Biochemist: The target is an acyl carrier protein from Bacillota, and the site mixes negatively charged carboxylates with greasy side chains. How does a binder cover the grease while accommodating all that charge?

Target: MDESKLLEIIAEFTTYGPEELKENMHFSDDLGIDSLDLAQIIMAVEDAYDVELDEEALDSIQTVGDAINMVKNNG

Starting minibinder: SMTFEEQLEALAAEKEAIFASLKAARRIRTREIEEEGEREGLSEAEVERRIAALHEHKASLFPLVDNAVAERYRRIVEAHRRANQ

The predicted pose of the binder on its target:
């Protein structure tokens, strides 16, 4: 699974470049990503990776690392 | 530097754009499933099952977006109320 595409998607909703995103960064507290931004990220990820993401898994995603693991486990 | 009204208008426009994107993705993926079924010789029933599953999943995303929009709306309203105290 190519994680670089995921980081590019996330970075578009932040002031950071994709190379600056660290796995321990929190979407809300560190990146300023709110639930609407996260919904858009989820939809972009589904389209880019051709996956269907579980709503329960979406509720548990708080960090960049969580998103990486989600894509690995569903891809 | 957007006014309160401009913030609400921008949010409504963003919601509409997101819904349009979801509908477009659903339409595109439906066509892809139909084309795949033809290429691979899948039964009509199997193609219908795959399309139904896709539509069900995409339908589940609309309330997720609605709830997220409502959450941002509440924050815009609360910020406005605090600024006018």
């Amino acid at each position: 699974m190519d994680e670089s595409k995921l980081l590019e998607i996330i970075a578009e909703f932040t002031t950071y470049g994709p190379e600056e995103l660290k796995e321990n960064m929190h979407f809300s507290d560190d990146l300023g990503i709110d639930s609407l931004d996260l919904a858009q990220i989820i939809m972009a990820v589904e389209d880019a990776y051709d996956v269907e993401l579980d709503e329960e898994a979406l509720d548990s995603i708080q960090t960049v690392g969580d998103a990486i693991n989600m894509v690995k486990n569903n891809g | 530097s957007m006014t309160f009204e401009e913030q609400l208008e921008a949010l409504a426009a963003e919601k509409e754009a997101i819904f349009a994107s979801l509908k477009a993705a659903r339409r595109i993926r439906t066509r892809e499933i139909e084309e795949e079924g033809e290429r691979e010789g899948l039964s009509e029933a199997e193609v219908e099952r795959r399309i139904a599953a896709l539509h069900e999943h995409k339908a589940s995303l609309f309330p997720l977006v609605d709830n997220a929009v409502a959450e941002r709306y509440r924050r815009i309203v609360e910020a406005h109320r605090r600024a006018n105290q």

Structural biologist: Every structure and outcome I describe is computed, and none is measured. The starting binder uses two helices to cover the target's Leu36, Ala39 and Met43. Around that patch lie the target's Asp34 and Asp37 at one end, and Glu46, Asp47, Asp50 and Glu52 at the other.

Biochemist: What happens with I18H, R29H, H57G and E71N together?

Structural biologist: The variant ranks far worse. The binder's Ile18 originally packs against the target's Leu36, Gln40 and Met43, while its His57 and Glu71 hydrogen-bond to the target's Glu46 and Ser35. Several contacts are disturbed at once and no reliable pose emerges, so I can't single out a cause.

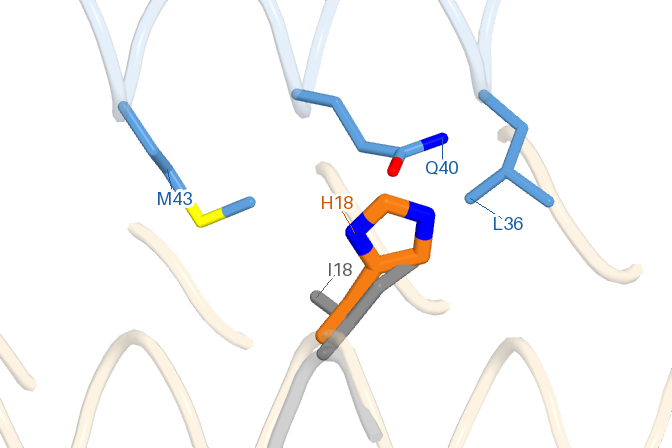
I18H overlaid on the earlier pose beside Leu36, Gln40 and Met43, with the old side chain gray, the new one orange and target residues blue. The close-ups each come from a single predicted structure, whose polar contacts are dashed; some don't hold up in repeat predictions, and the text doesn't count them.

Biochemist: And R72L alone?

Structural biologist: Predicted affinity decreases sharply, and the binder can't be placed with confidence. Its Arg72, on the second helix, forms salt bridges with the target's Asp34 and Asp37 while resting against Leu36. Leucine is greasy but uncharged, so the lost bridges are the likely cause.

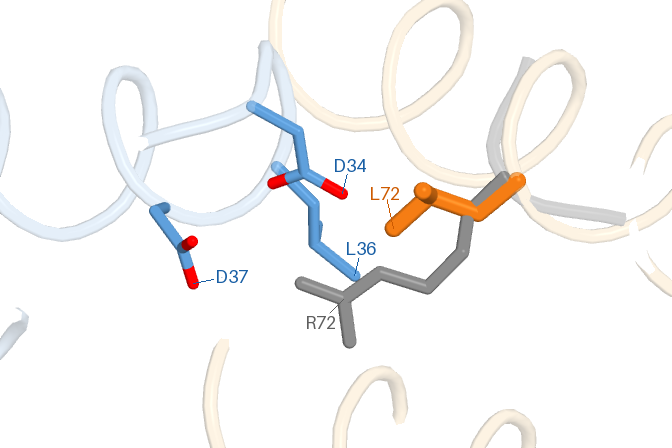
R72L overlaid on the earlier pose, with the target's Asp34, Leu36 and Asp37.

Biochemist: What about L64I, V65Y and A68L?

Structural biologist: The modelled interface deteriorates badly, leaving no dependable pose. The original residues cover the target's Ala39, Met43, Ser35 and Leu36. Tyrosine and leucine may be too bulky in place of the binder's Val65 and Ala68, though neither edit appears alone.

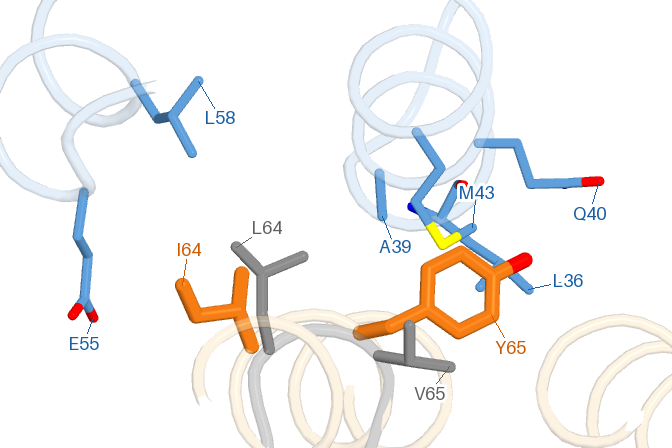
V65Y and L64I overlaid on the earlier pose, near the target's Leu36, Ala39, Gln40 and Met43.

Biochemist: How does L11Y fare?

Structural biologist: It ranks worse. The binder's Leu11, on the first helix, only grazes the target's Leu36, and tyrosine finds no lasting contact. So small a change in contacts doesn't fully explain the decline.

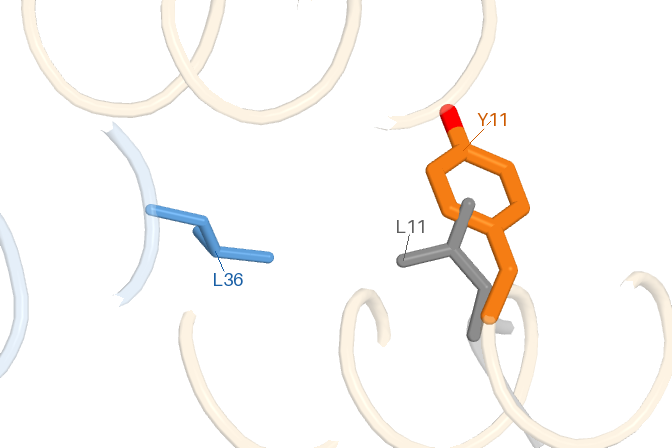
L11Y beside the target's Leu36.

Biochemist: Take A25K, H57K and K58L.

Structural biologist: That set is expected to hurt greatly, and the pose becomes uncertain. The binder gives up the His57 ring, which lies against the target's Glu46 and Glu52, and the Lys58 salt bridge to the target's Asp47. The new lysines apparently don't compensate, even near acids.

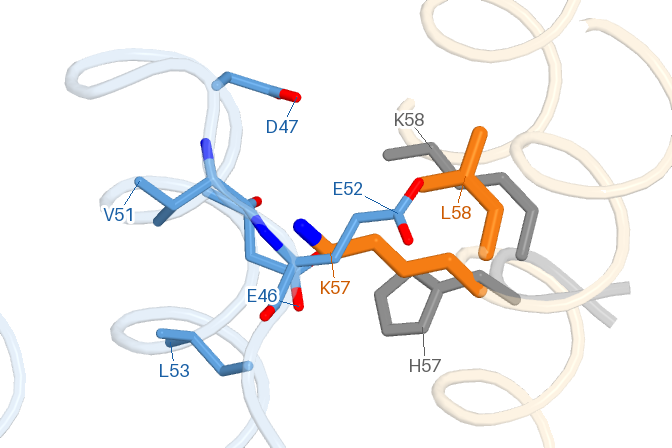
H57K and K58L overlaid on the earlier pose, near the target's Glu46, Asp47 and Glu52.

Biochemist: What comes of E14V, L22M, R29M and R72D?

Structural biologist: The modelled interaction gets much weaker, with no trustworthy pose. Aspartate at binder position 72 would face the target's Asp34 and Asp37, turning attraction into repulsion. That is a plausible culprit, but the edits also affect contacts with the target's Gln40 and Met43.

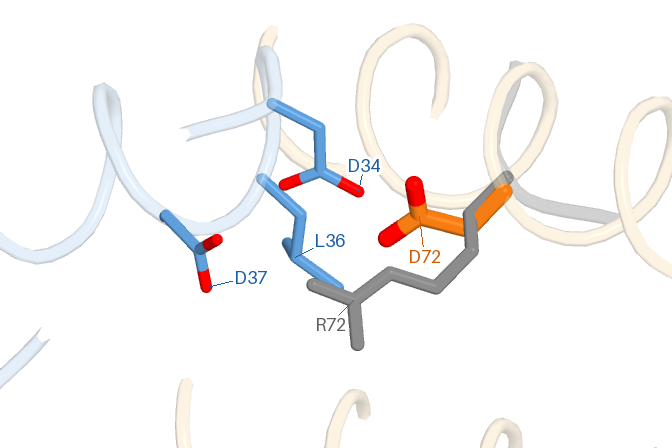
R72D overlaid on the earlier pose, with the target's Asp34, Leu36 and Asp37.

Biochemist: And E14I, H57K, K58L and P63E?

Structural biologist: This variant also ranks far worse and has no settled pose. Isoleucine removes the binder's Glu14 charge from beside the target's Asp37, but sacrifices its hydrogen bond to the target's Gln40. H57K and K58L recur here, which makes them suspect without proving anything.

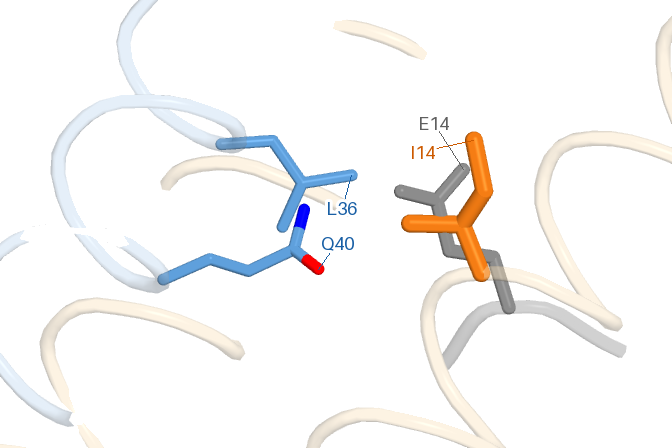
E14I overlaid on the earlier pose, beside the target's Leu36 and Gln40.

Biochemist: What does R72I do?

Structural biologist: Predicted affinity decreases steeply, and placement is again unreliable. Like leucine, isoleucine can't pair with the target's Asp34 and Asp37. These single edits suggest that a hydrocarbon side chain isn't enough here.

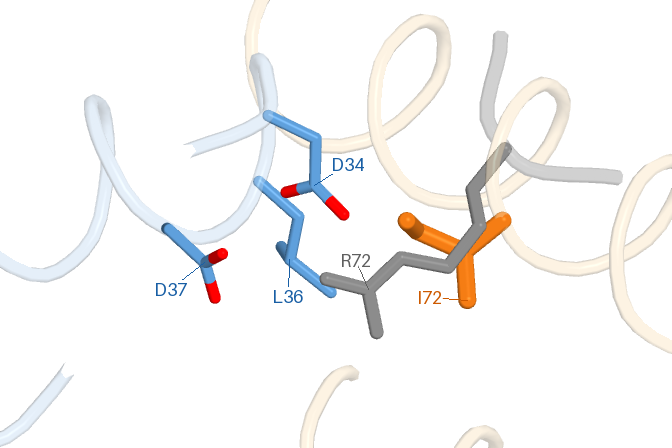
R72I with the target's Asp34, Leu36 and Asp37.

Biochemist: Suppose we combine E14K, L22Y, R29P and L54F.

Structural biologist: The result ranks far worse. The binder's new Lys14 does bridge to the target's Asp37 and keeps the hydrogen bond to Gln40. But its Tyr22 only skims the target's Met43, where leucine packed properly, and Pro29 may distort the first helix. An attractive new salt bridge doesn't guarantee a better variant.

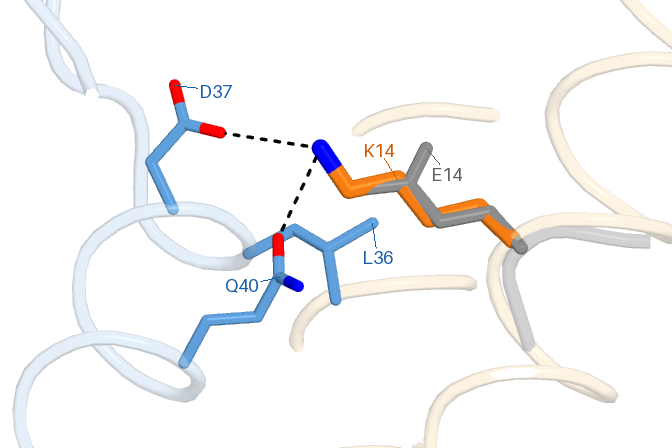
E14K with the target's Leu36, Asp37 and Gln40.

Biochemist: How about E32R?

Structural biologist: The modelled interface improves, and this becomes the working design. The binder's Glu32, on the first helix, had no stable partner, whereas arginine forms a salt bridge with the target's Asp50. The binder's Arg29 also gains a bridge to the target's Glu52, and Lys58 one to Glu46. Reversing the charge seems to suit this whole acidic edge.

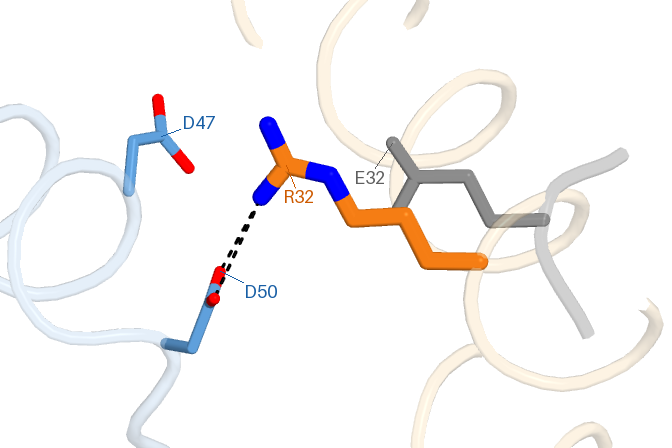
E32R with the target's Asp47 and Asp50.

Biochemist: With Arg32 in place, what does K58M do?

Structural biologist: It is expected to hurt. The binder's Lys58 bridges to the target's Glu46 and Asp47, and neutral methionine holds neither. The binder's Arg29 picks up Glu46 but loses its packing against the target's Asp50, apparently an incomplete repair in this design.

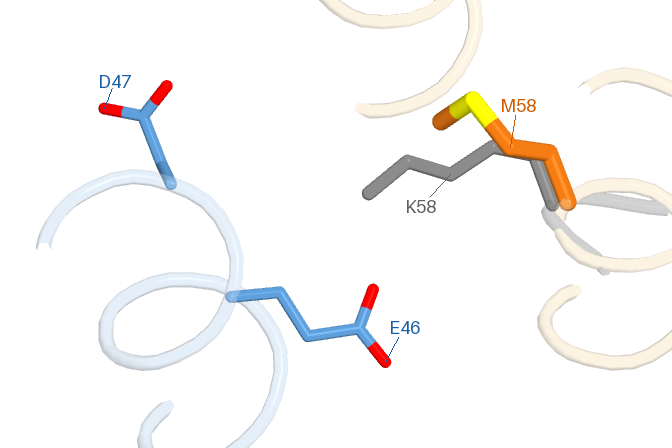
K58M with the target's Glu46 and Asp47.

Biochemist: And R29A?

Structural biologist: The modelled interaction gets weaker. The binder's Arg29 now bridges to the target's Asp50 and Glu52, and alanine reaches neither. Since this edit stands alone, it is good evidence that a long, positive side chain is useful there.

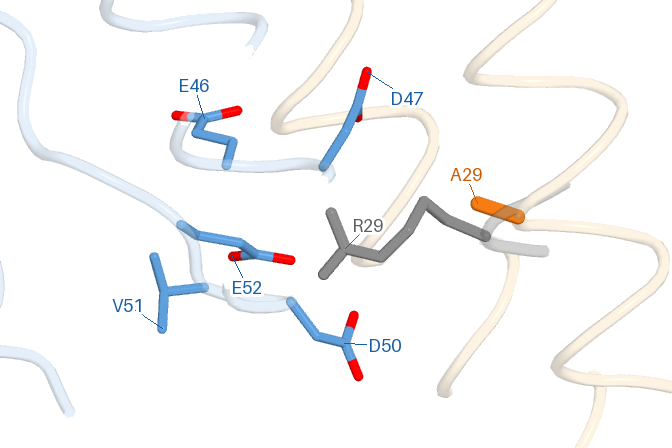
R29A near the target's Glu46, Asp47, Asp50 and Glu52.

Biochemist: What of E14K, I18H, L61A and V69A?

Structural biologist: Predicted affinity decreases greatly, and no convincing pose remains. Histidine puts a polar ring where the binder's Ile18 meets the greasy patch, and alanine shortens the binder's Val69, which covers the target's Leu36. Poorer hydrophobic packing is a reasonable guess, but the edits can't be separated.

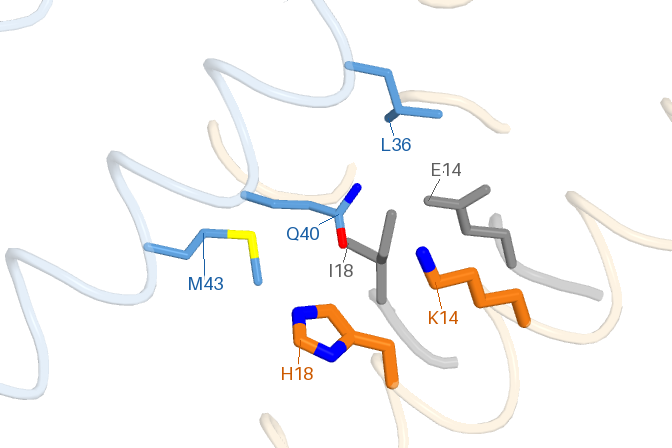
I18H and E14K overlaid on the earlier pose, with the target's Leu36, Gln40 and Met43.

Biochemist: Consider E14Q, A53K, P63K and R74E.

Structural biologist: This ranks better, and the working design takes on all four. The binder's Gln14 only brushes the target's Leu36 and Gln40, losing the hydrogen bond, and the other edited positions have no stable contact before or after. The binder's Lys58 even loses its salt bridges, and Arg29 its bridge to the target's Glu52. The contacts don't explain the gain. A more positive overall charge or the removal of a helix proline might contribute.

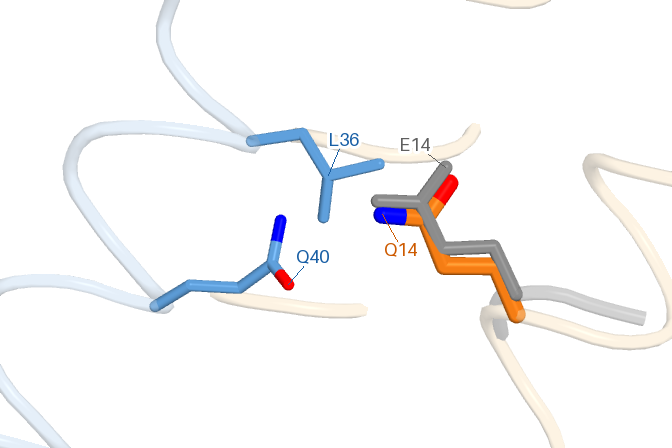
E14Q with the target's Leu36 and Gln40.

Biochemist: Where do R32Y, K58V and E71L lead?

Structural biologist: The modelled interface deteriorates severely. The binder's Tyr32 loses the salt bridge to the target's Asp50, and Leu71 can't hydrogen-bond to the target's Ser35 as glutamate did. Val58 gives up only a faint contact, so I suspect the first two losses more.

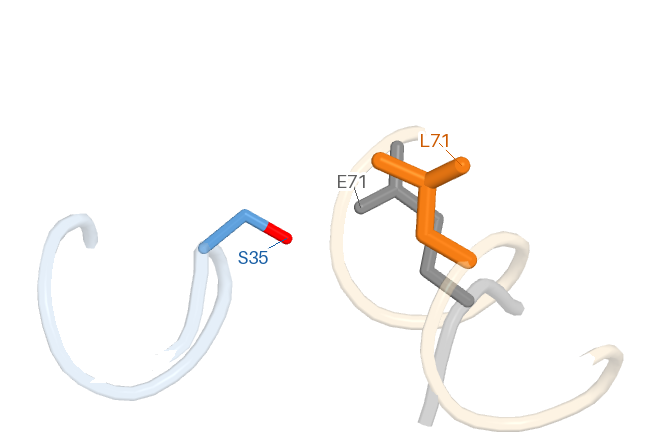
E71L beside the target's Ser35.

Biochemist: And L22F, V65I and R72H?

Structural biologist: They are expected to hurt considerably. The binder's Phe22 and Ile65 both pack against the target's Met43, but its Leu64 and Val69 lose their packing on the target's Ala39 and Leu36. The binder's His72, shorter than arginine and mostly neutral, still meets the target's Leu36 but bridges to neither Asp34 nor Asp37. That fits the other replacements at this position.

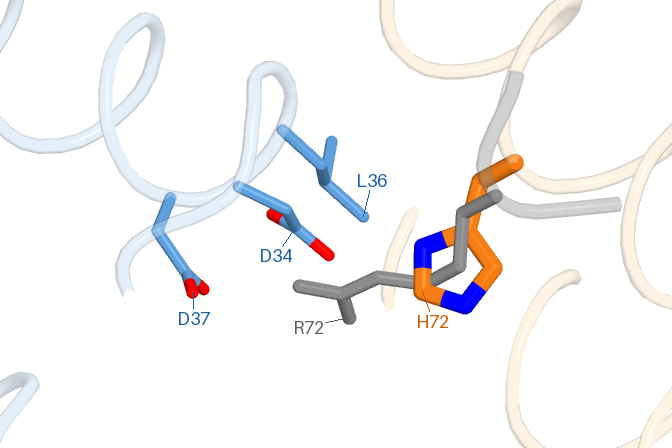
R72H with the target's Asp34, Leu36 and Asp37.

Biochemist: What happens with R29I, L54Q, H57F and L64N?

Structural biologist: The variant ranks far worse, and its pose is unresolved. By now the binder's Arg29 bridges to the target's Asp47 and Asp50 and hydrogen-bonds to the Glu46 backbone, which an isoleucine side chain can't do. Phenylalanine lacks the hydrogen bonding of the binder's His57, and asparagine brings polarity against the target's Ala39. Any of these could contribute.

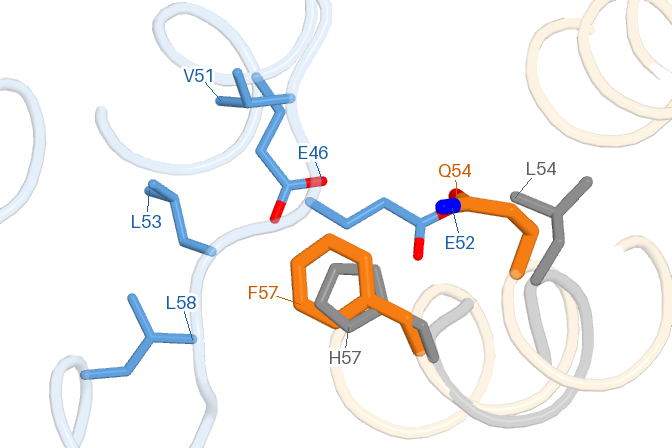
H57F and L54Q overlaid on the earlier pose, near the target's Glu46, Val51, Glu52 and Leu53.

Biochemist: How about A25T, K58M and Y73E?

Structural biologist: Predicted affinity increases, and the working design keeps all three. The binder's Thr25 grazes the target's Asp47 as alanine did, and Met58 and Glu73 have no lasting contact. The binder's Arg29 trades its bridge to the target's Asp50 for one to Glu46. K58M ranked worse earlier, but here the lysine has already lost its salt bridges, so replacing it probably costs less. The contacts don't reveal which edit brings the gain.

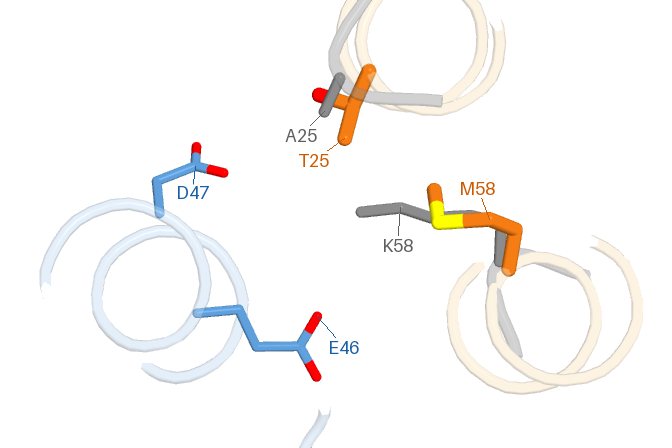
A25T and K58M with the target's Glu46 and Asp47.

Biochemist: Which design is best overall?

Structural biologist: That last one, carrying E14Q, A25T, E32R, A53K, K58M, P63K, Y73E and R74E. It ranks far better than the start, and its interface is predicted with confidence.

Final minibinder: SMTFEEQLEALAAQKEAIFASLKATRRIRTRRIEEEGEREGLSEAEVERRIAKLHEHMASLFKLVDNAVAEREERIVEAHRRANQ

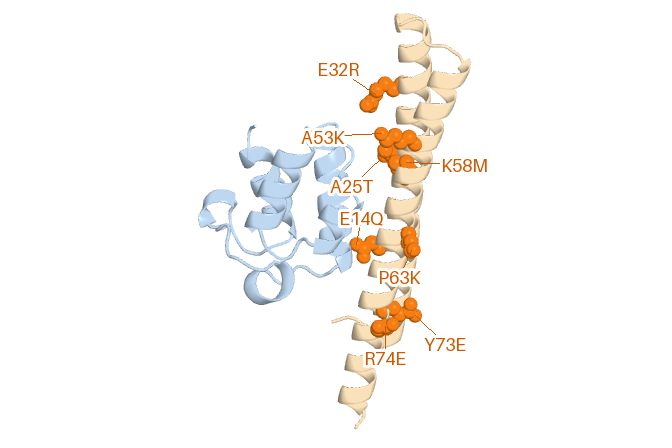
The whole final complex, with the target pale blue, the binder pale orange and side chains that differ from the start as orange spheres.

Biochemist: So what does this target want from a binder?

Structural biologist: The predictions favor a hydrophobic center with long, positive side chains at both ends. In the center, the binder's Ile18 and Leu22 cover the target's Met43, while Leu64, Ala68 and Val69 cover the target's Ala39 and Leu36. At one end, the binder's Arg72 pairs with the target's Asp34 and Asp37, supported by Arg75. At the other, the binder's Arg29 and Arg32 engage the target's Glu46, Asp47 and Asp50. Single edits support the arginines at 29, 32 and 72. The binder's His57 and Glu71 supply hydrogen bonds to the target's Glu46 and Ser35, though their value is never isolated, and the need for lysine at 58 seems to depend on the rest of the design.

The predictions argue against neutral or acidic residues at binder position 72, shortening Arg29, and tyrosine at 11. More tentatively, because those edits come in groups, they favor keeping the center aliphatic and close to its present size, without bulky rings or polar groups.